A nanobody against a Pseudomonas YafQ family toxin

The target is a type II toxin-antitoxin system YafQ family toxin from Pseudomonas.

Target sequence: MAKKPPKQAQNESPDPKRAALPRRVDYTAEFGKSWERHNRAGRSDMKAMREVMTMIWMGQPLPPSYRDHELRGEWEGTRECHVGGDFLLIYQATEREVVFVDLGTHSELFR

Starting nanobody, numbered sequentially along the chain: QVQLQESGGGLVQAGGSLRLSCAASGNIDGINFTGWYRQAPGKEREFVAAILGPSFTNYADSVKGRFTISRDNAKNTVYLQMNSLKPEDTAVYYCASGGYDYWGQGTQVTVSS

Folding the sequences together gives this model.
């Protein structure tokens, strides 16, 4: 049974970190609703979606087939990638945080 | 202000099973993500499994089909059920949750051949 260490990546004591700390991961209410809708409907490749989300939060580069790119205008500060067919993931990522913003088809997201 | 405590590690023969626990306490409001990571001597800490919300789980390729992550919200605890263990699974296992600046001390898993 491991003892509880002093908390955090504070500068007060050595932290035996080997790799960068994982980013915070969260999602919006809109993402949650869209996830449940697509997951329950069974027509979308939710396995591929989970895999892309894992690459994103781990900071791994996405393969070119996902056509990951920044969005502009009203969507400034977000990125879009293509999980397959007309199935899209919208997210924000900074050095310290990933927020999954929404998912769905072009018409669902951009109407 | 989240505190994490890993437990459940130990020595087990190849093919055996262990269940790790990551108990969270403190201000856990709004925390939906818990990840398990592991580090073998001389290697980088690597992702093992994660749970986001009640229905989203994912796993590293090396553990898919053998490990299962789950959550018990009543106990504020996330579990990693590890089956069909291999010597390559030997490592210190860490959980991370909440603010992501919080890691436990880790729990040692040793799988003998």
């Amino acid at each position: 049974m491991a003892k509880k260490p002093p908390k955090q990546a504070q500068n007060e004591s050595p932290d035996p970190k080997r790799a960068a700390l994982p980013r915070r991961v969260d999602y919006t209410a809109e993402f949650g609703k869209s996830w449940e809708r697509h997951n329950r409907a069974g027509r979308s490749d939710m396995k591929a979606m989970r895999e892309v989300m894992t690459m994103i939060w781990m900071g791994q580069p996405l393969p070119p087939s996902y056509r990951d790119h920044e969005l502009r205008g009203e969507w400034e500060g977000t990125r879009e990638c293509h999980v397959g067919g007309d199935f899209l993931l919208i997210y924000q990522a900074t050095e310290r945080e990933v927020v999954f913003v929404d998912l769905g088809t072009h018409s669902e997201l951009f109407r | 202000q989240v505190q994490l405590q890993e437990s459940g590690g130990g020595l087990v023969q190849a093919g055996g099973s262990l269940r790790l626990s990551c108990a969270a306490s403190g201000n856990i409001d709004g925390i939906n993500f818990t990840g398990w990571y592991r580090q073998a001597p001389g290697k980088e800490r690597e992702f093992v499994a994660a749970i986001l919300g009640p229905s989203f789980t994912n796993y590293a390729d090396s553990v898919k089909g053998r490990f299962t992550i789950s959550r018990d919200n009543a106990k504020n605890t996330v579990y990693l059920q590890m089956n069909s263990l291999k010597p390559e699974d030997t490592a210190v296992y860490y959980c991370a949750s909440g603010g992501y600046d919080y890691w436990g001390q880790g729990t040692q898993v040793t799988v003998s051949s």

All structures and binding verdicts here come from computation, and none was measured.

Candidate 1. For F33P in CDR1, the predicted binding verdict was unfavorable. The phenylalanine had rested against the target's V25 and W57, and with proline the complex could not be modelled reliably. Losing the aromatic ring may have cost too much in this setting.

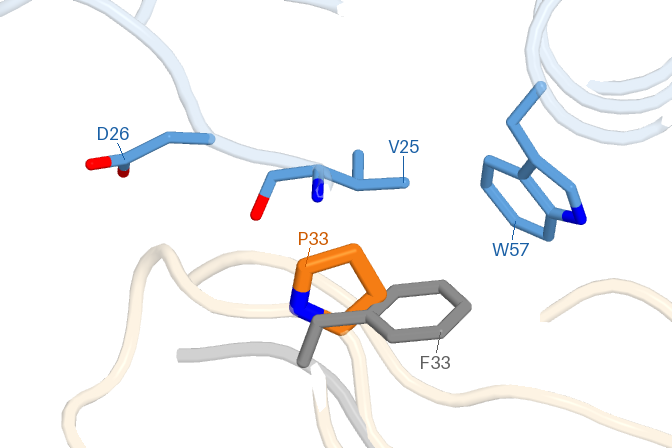
F33P overlaid on the earlier pose near target V25, D26 and W57, with the old side chain gray, the new one orange and target residues blue. In every panel, a dashed line is a polar contact in that particular model; the text counts only contacts that most of the models share.

Candidate 2. Relative to the starting design, G98R in CDR3 made the nanobody a poorer predicted binder. The glycine had only grazed target R24, and the variant had no dependable pose. Added bulk and a second positive charge were both possible causes.

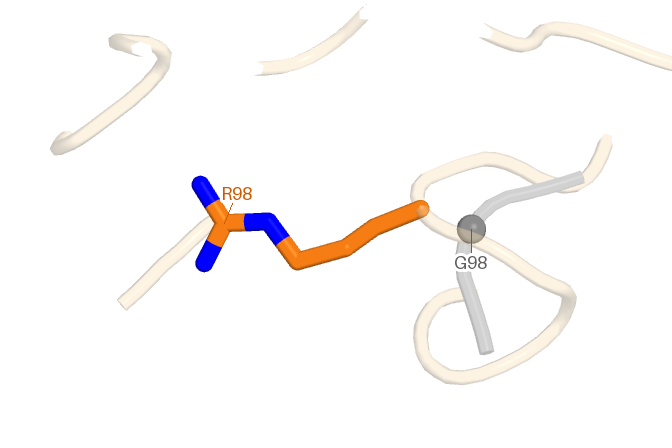
G98R, with no target residue close enough to be drawn.

Candidate 3. With G98V, predicted affinity fell. Again the model could not place the binder with confidence. Since an uncharged side chain near target R24 also did poorly, I suspect this position needed glycine's small size or backbone freedom.

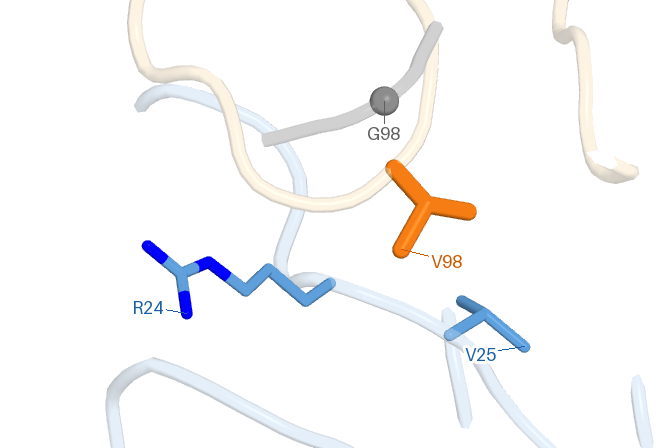
G98V overlaid on the earlier pose, beside target R24 and V25.

Candidate 4. Together, G53L and P54E in CDR2 were predicted to reduce affinity. Both original residues had lain at the fringe of target Y27, and no reliable complex emerged. The pair added bulk and charge while removing a proline's constraint, so neither edit could be singled out.

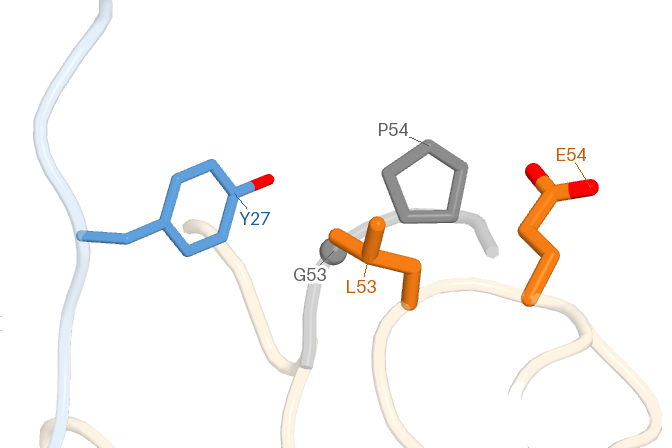
G53L and P54E near target Y27.

Candidate 5. A50L in CDR2 appeared detrimental to predicted binding. Alanine had fitted against target W57, whereas leucine left the pose uncertain. There was probably room for little more than a methyl group beside that indole ring.

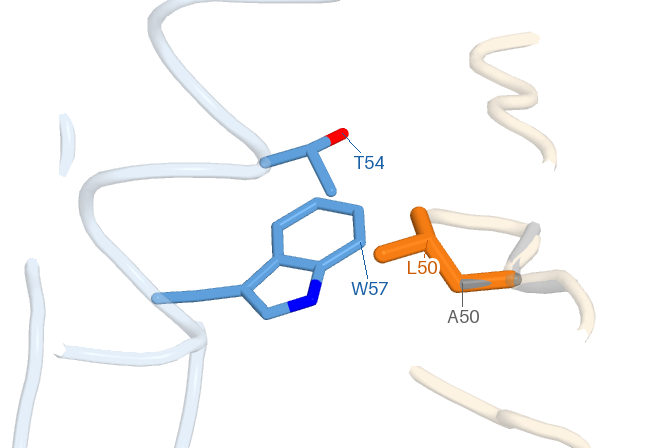
A50L overlaid on the earlier pose, beside target T54 and W57.

Candidate 6. Looking at N58V in CDR2, the computed verdict was strongly favorable, and this became the best design so far. Asparagine had lain against target R50, hydrogen-bonding to its backbone and to target T54. Valine traded those bonds for nonpolar contact with target T54 and W57. As the pose shifted, the binder's Y37, F47 and L52 reached target L21, P22 and D26 respectively, while some other contacts lapsed. This helical surface apparently suited a compact hydrophobic group better than an amide.

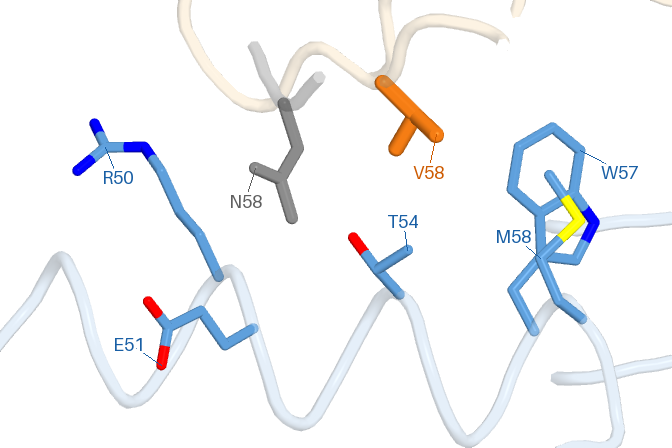
N58V among target R50, E51, T54, W57 and M58.

Candidate 7. Against the best design so far, now carrying V58, G98Y gave a much poorer predicted binder. Glycine's light touch on target R24 gave way to an unresolved pose, consistent with a large ring crowding the target's strand.

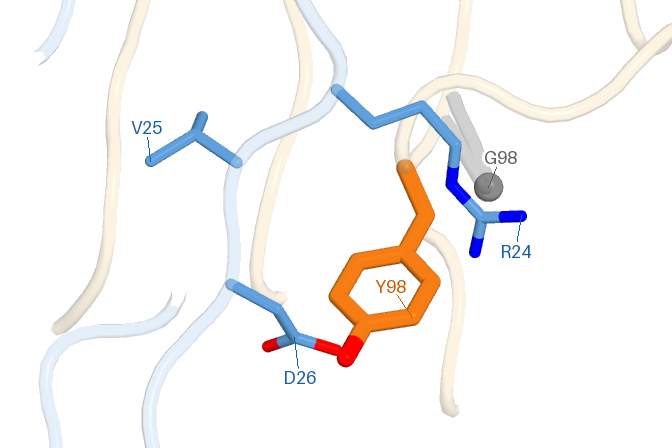
G98Y overlaid on the earlier pose, beside target R24, V25 and D26.

Candidate 8. With F56E in CDR2 and Y100S in CDR3, predicted affinity fell sharply. F56 had leaned on target R50 and M53, while Y100 had covered target L21 and P22 and hydrogen-bonded to the P22 backbone. Two aromatic contacts were removed at once, and no trustworthy pose remained to show which mattered more.

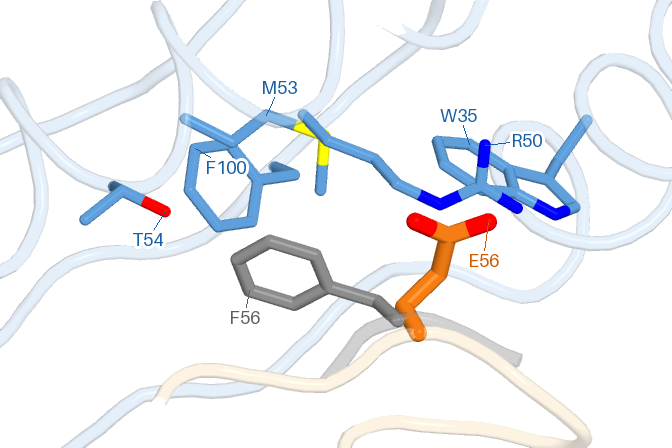
F56E overlaid on the earlier pose, among target W35, R50, M53, T54 and F100.

Candidate 9. The pairing of L52G in CDR2 with G98R was predicted to reduce affinity greatly. Leucine had contacted target V25, D26, Y27 and F100, but glycine only brushed Y27. The arginine lay along target V25 and formed a salt bridge with D26, yet also approached the like-charged R24. Lost packing and repulsion may both have outweighed the new ion pair.

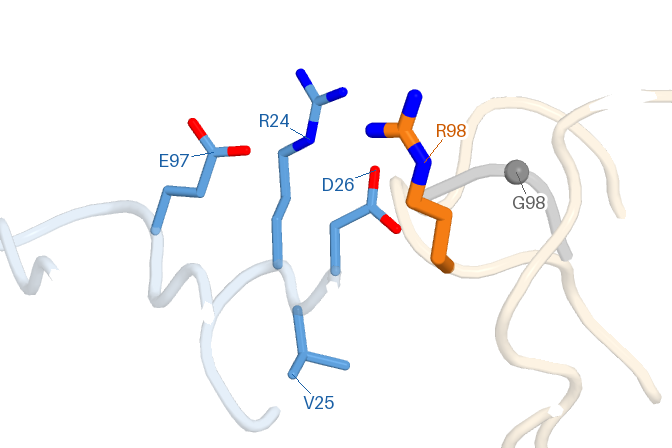
G98R near target R24, V25, D26 and E97, with the old binder overlaid on the new pose.

Candidate 10. F33H with G98W appeared highly detrimental to predicted binding. Histidine kept target V25, lost W57, and gained Y27 and a hydrogen bond to D26. Tryptophan settled against target R24 and V25. However, the pose moved, and the binder's N32, L52 and Y100 each lost a contact, so the local gains may have come at the expense of the wider fit.

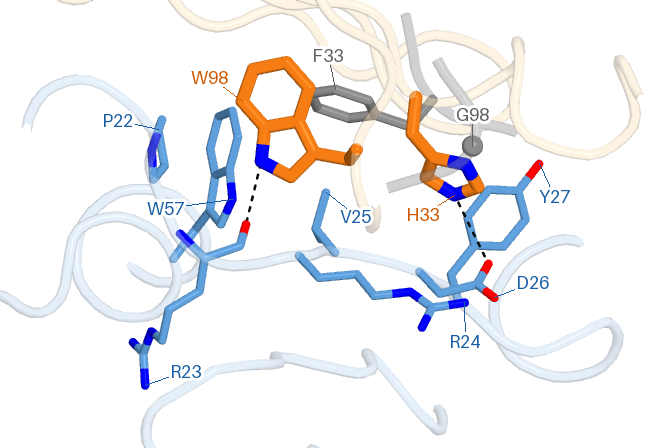
F33H and G98W with target P22 through Y27 and W57.

Candidate 11. For F56S, the computed verdict was strongly unfavorable. Without the ring against target R50 and M53, the binder could not be docked convincingly. A small polar side chain presumably could not cover methionine and the aliphatic stem of arginine.

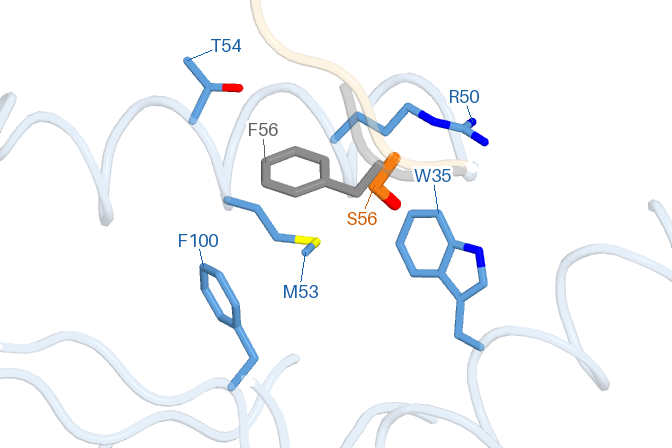
F56S overlaid on the earlier pose, among target W35, R50, M53, T54 and F100.

Candidate 12. Relative to the best design so far, G53L made a better predicted binder and was kept. Like glycine, leucine only skimmed target Y27, so its own contacts did not explain the gain. Elsewhere, the binder's F56 reached target W35 and its Y100 reached R18 and R24, while L52 left V25 and D26 and S55 lost a hydrogen bond to W35. Unlike candidate 4, this design retained P54 and carried V58, and either difference could have mattered.

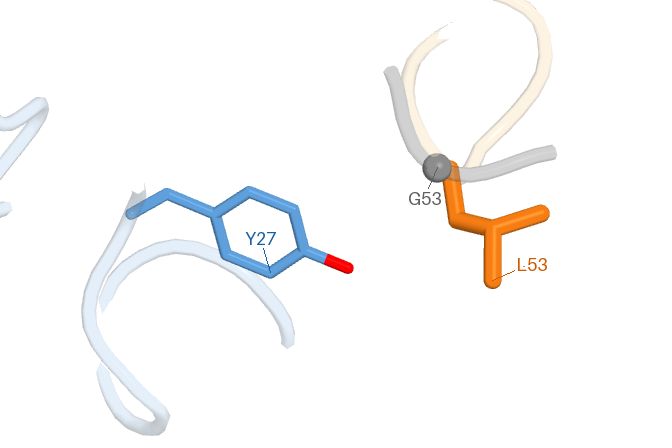
G53L near target Y27, with the old binder overlaid on the new pose.

Candidate 13. With F33P and the CDR3 edit G99S, predicted affinity rose substantially, and both were carried forward. Proline kept target V25 and exchanged W57 for Y27, while serine added a faint contact with V25 to glycine's with R24. In the shifted pose, the binder's L52 moved from target Y27 to W57, perhaps replacing the lost phenylalanine, and N32 lost its hold on D26 and Y27. F33P had done poorly in candidate 1, so its effect may have depended on S99 or the intervening edits. Neither change could be credited alone.

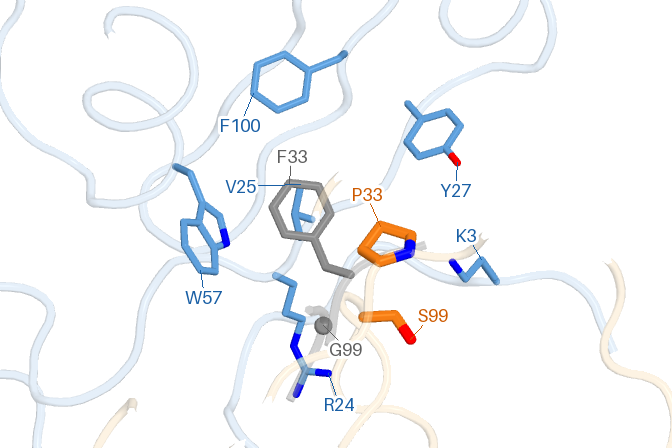
F33P and G99S among target K3, R24, V25, Y27, W57 and F100.

Candidate 14. G98E was predicted to be strongly affinity-reducing. In the best design so far, G98 formed a backbone-to-backbone hydrogen bond with target V25. Glutamate lost that bond and put a negative charge near target D26, and the binder's P33 came away from V25 and Y27. Repulsion may have contributed, but the losses with such varied side chains pointed more to a need for close backbone approach.

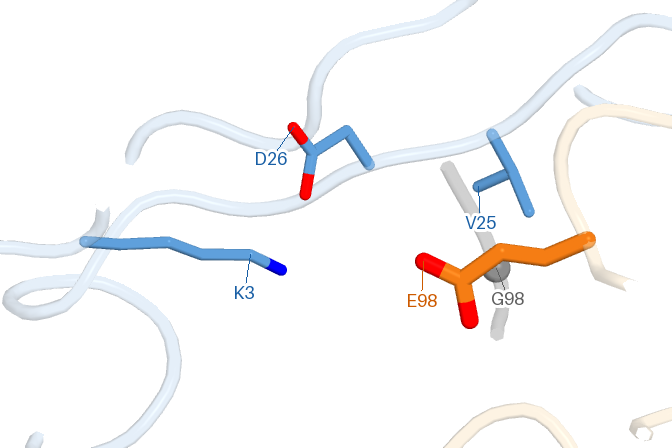
G98E near target K3, V25 and D26.

Candidate 15. Y100A appeared very damaging to predicted binding. Tyrosine had spanned target L21 and R24 and hydrogen-bonded to the P22 backbone, whereas alanine retained only R24. The pose shifted and the binder's P33 lost both its partners, suggesting that the tyrosine helped seat the neighboring loop too.

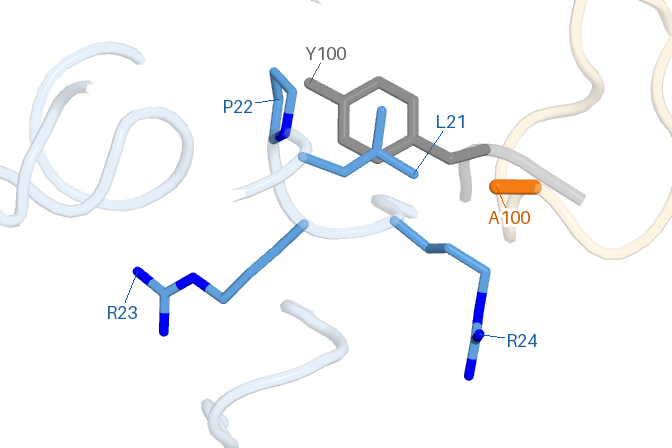
Y100A beside target L21, P22, R23 and R24.

Candidate 16. Looking at V58A with S99G, the predicted verdict was strongly unfavorable. Alanine still touched target W57 as valine had, glycine lost serine's marginal contact with target V25, and the pose moved. These small differences hardly explained so large a drop, and the blame could not be divided.

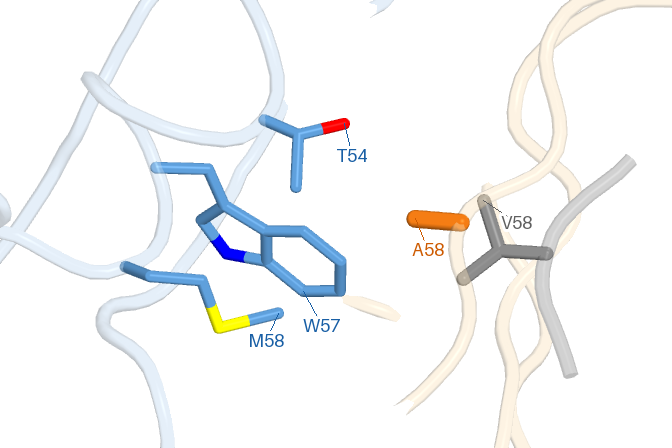
V58A near target T54, W57 and M58.

Candidate 17. Compared with the best design so far, F56L made a far poorer predicted binder. Leucine met the same target residues as phenylalanine: W35, R50 and M53. But the pose shifted, and the backbone hydrogen bond from the binder's P54 to target W35 was replaced by one from S55. Hydrophobicity alone seemed insufficient here, and the ring's size and flatness probably mattered.

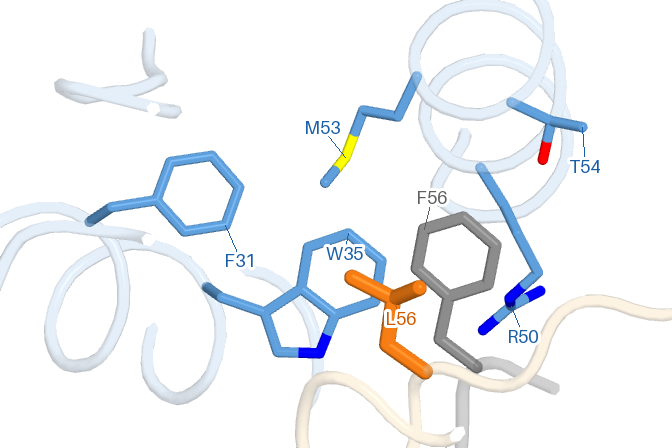
F56L among target F31, W35, R50, M53 and T54.

Candidate 18. With L52G alone, predicted affinity dropped steeply. Leucine had pressed against target W57, while glycine merely grazed target Y27. The binder repositioned and its P54 lost the bond to target W35, so the leucine probably both covered W57 and braced CDR2.

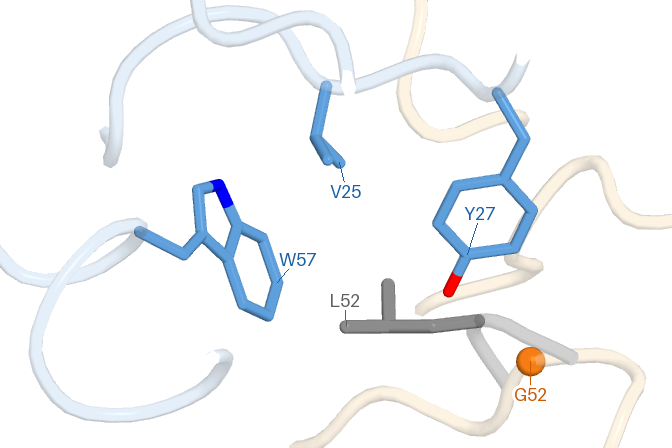
L52G near target V25, Y27 and W57.

The best design overall was candidate 13, carrying F33P, G53L, N58V and G99S. It had a confidently modelled interface and was predicted to bind far better than the start.

Final sequence: QVQLQESGGGLVQAGGSLRLSCAASGNIDGINPTGWYRQAPGKEREFVAAILLPSFTVYADSVKGRFTISRDNAKNTVYLQMNSLKPEDTAVYYCASGSYDYWGQGTQVTVSS

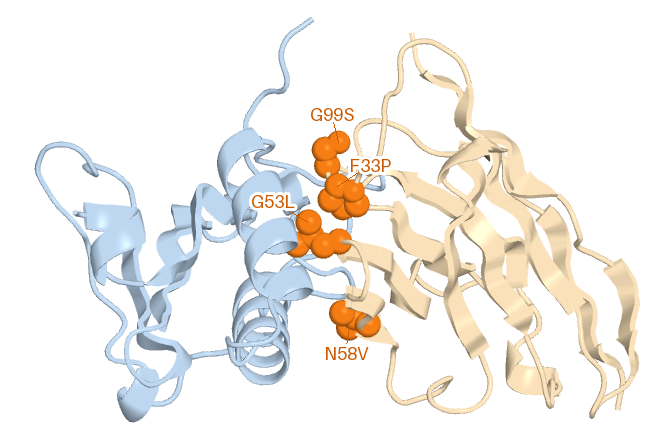
The final complex, with the target pale blue, the binder pale orange and the side chains that differ from the start as orange spheres.

For this target, the predictions favor nonpolar coverage of the helical face around W57. The binder supplied it with framework F47, a small A50, L52 and V58. Nearby, they favor phenylalanine at binder position 56 against target W35, R50 and M53. They also favor L53, which in the final model lay against target Y27, F31 and W35, alongside P54 with its backbone bond to W35.

Along the target's strand and the loop before it, the predictions favor glycine at binder position 98, bonded backbone to backbone with V25. They favor tyrosine at 100 across target L21, P22 and R24, with framework Y37 also meeting L21. Binder P33, against target V25 and Y27, was favored only together with S99 in the improved CDR2 background.

The models argue against every side chain tried at binder position 98, against enlarging A50, and against shrinking L52, F56 or Y100. Salt bridges and hydrogen bonds were no guarantee of better predicted binding, and one of the largest gains came from giving up two hydrogen bonds for a valine.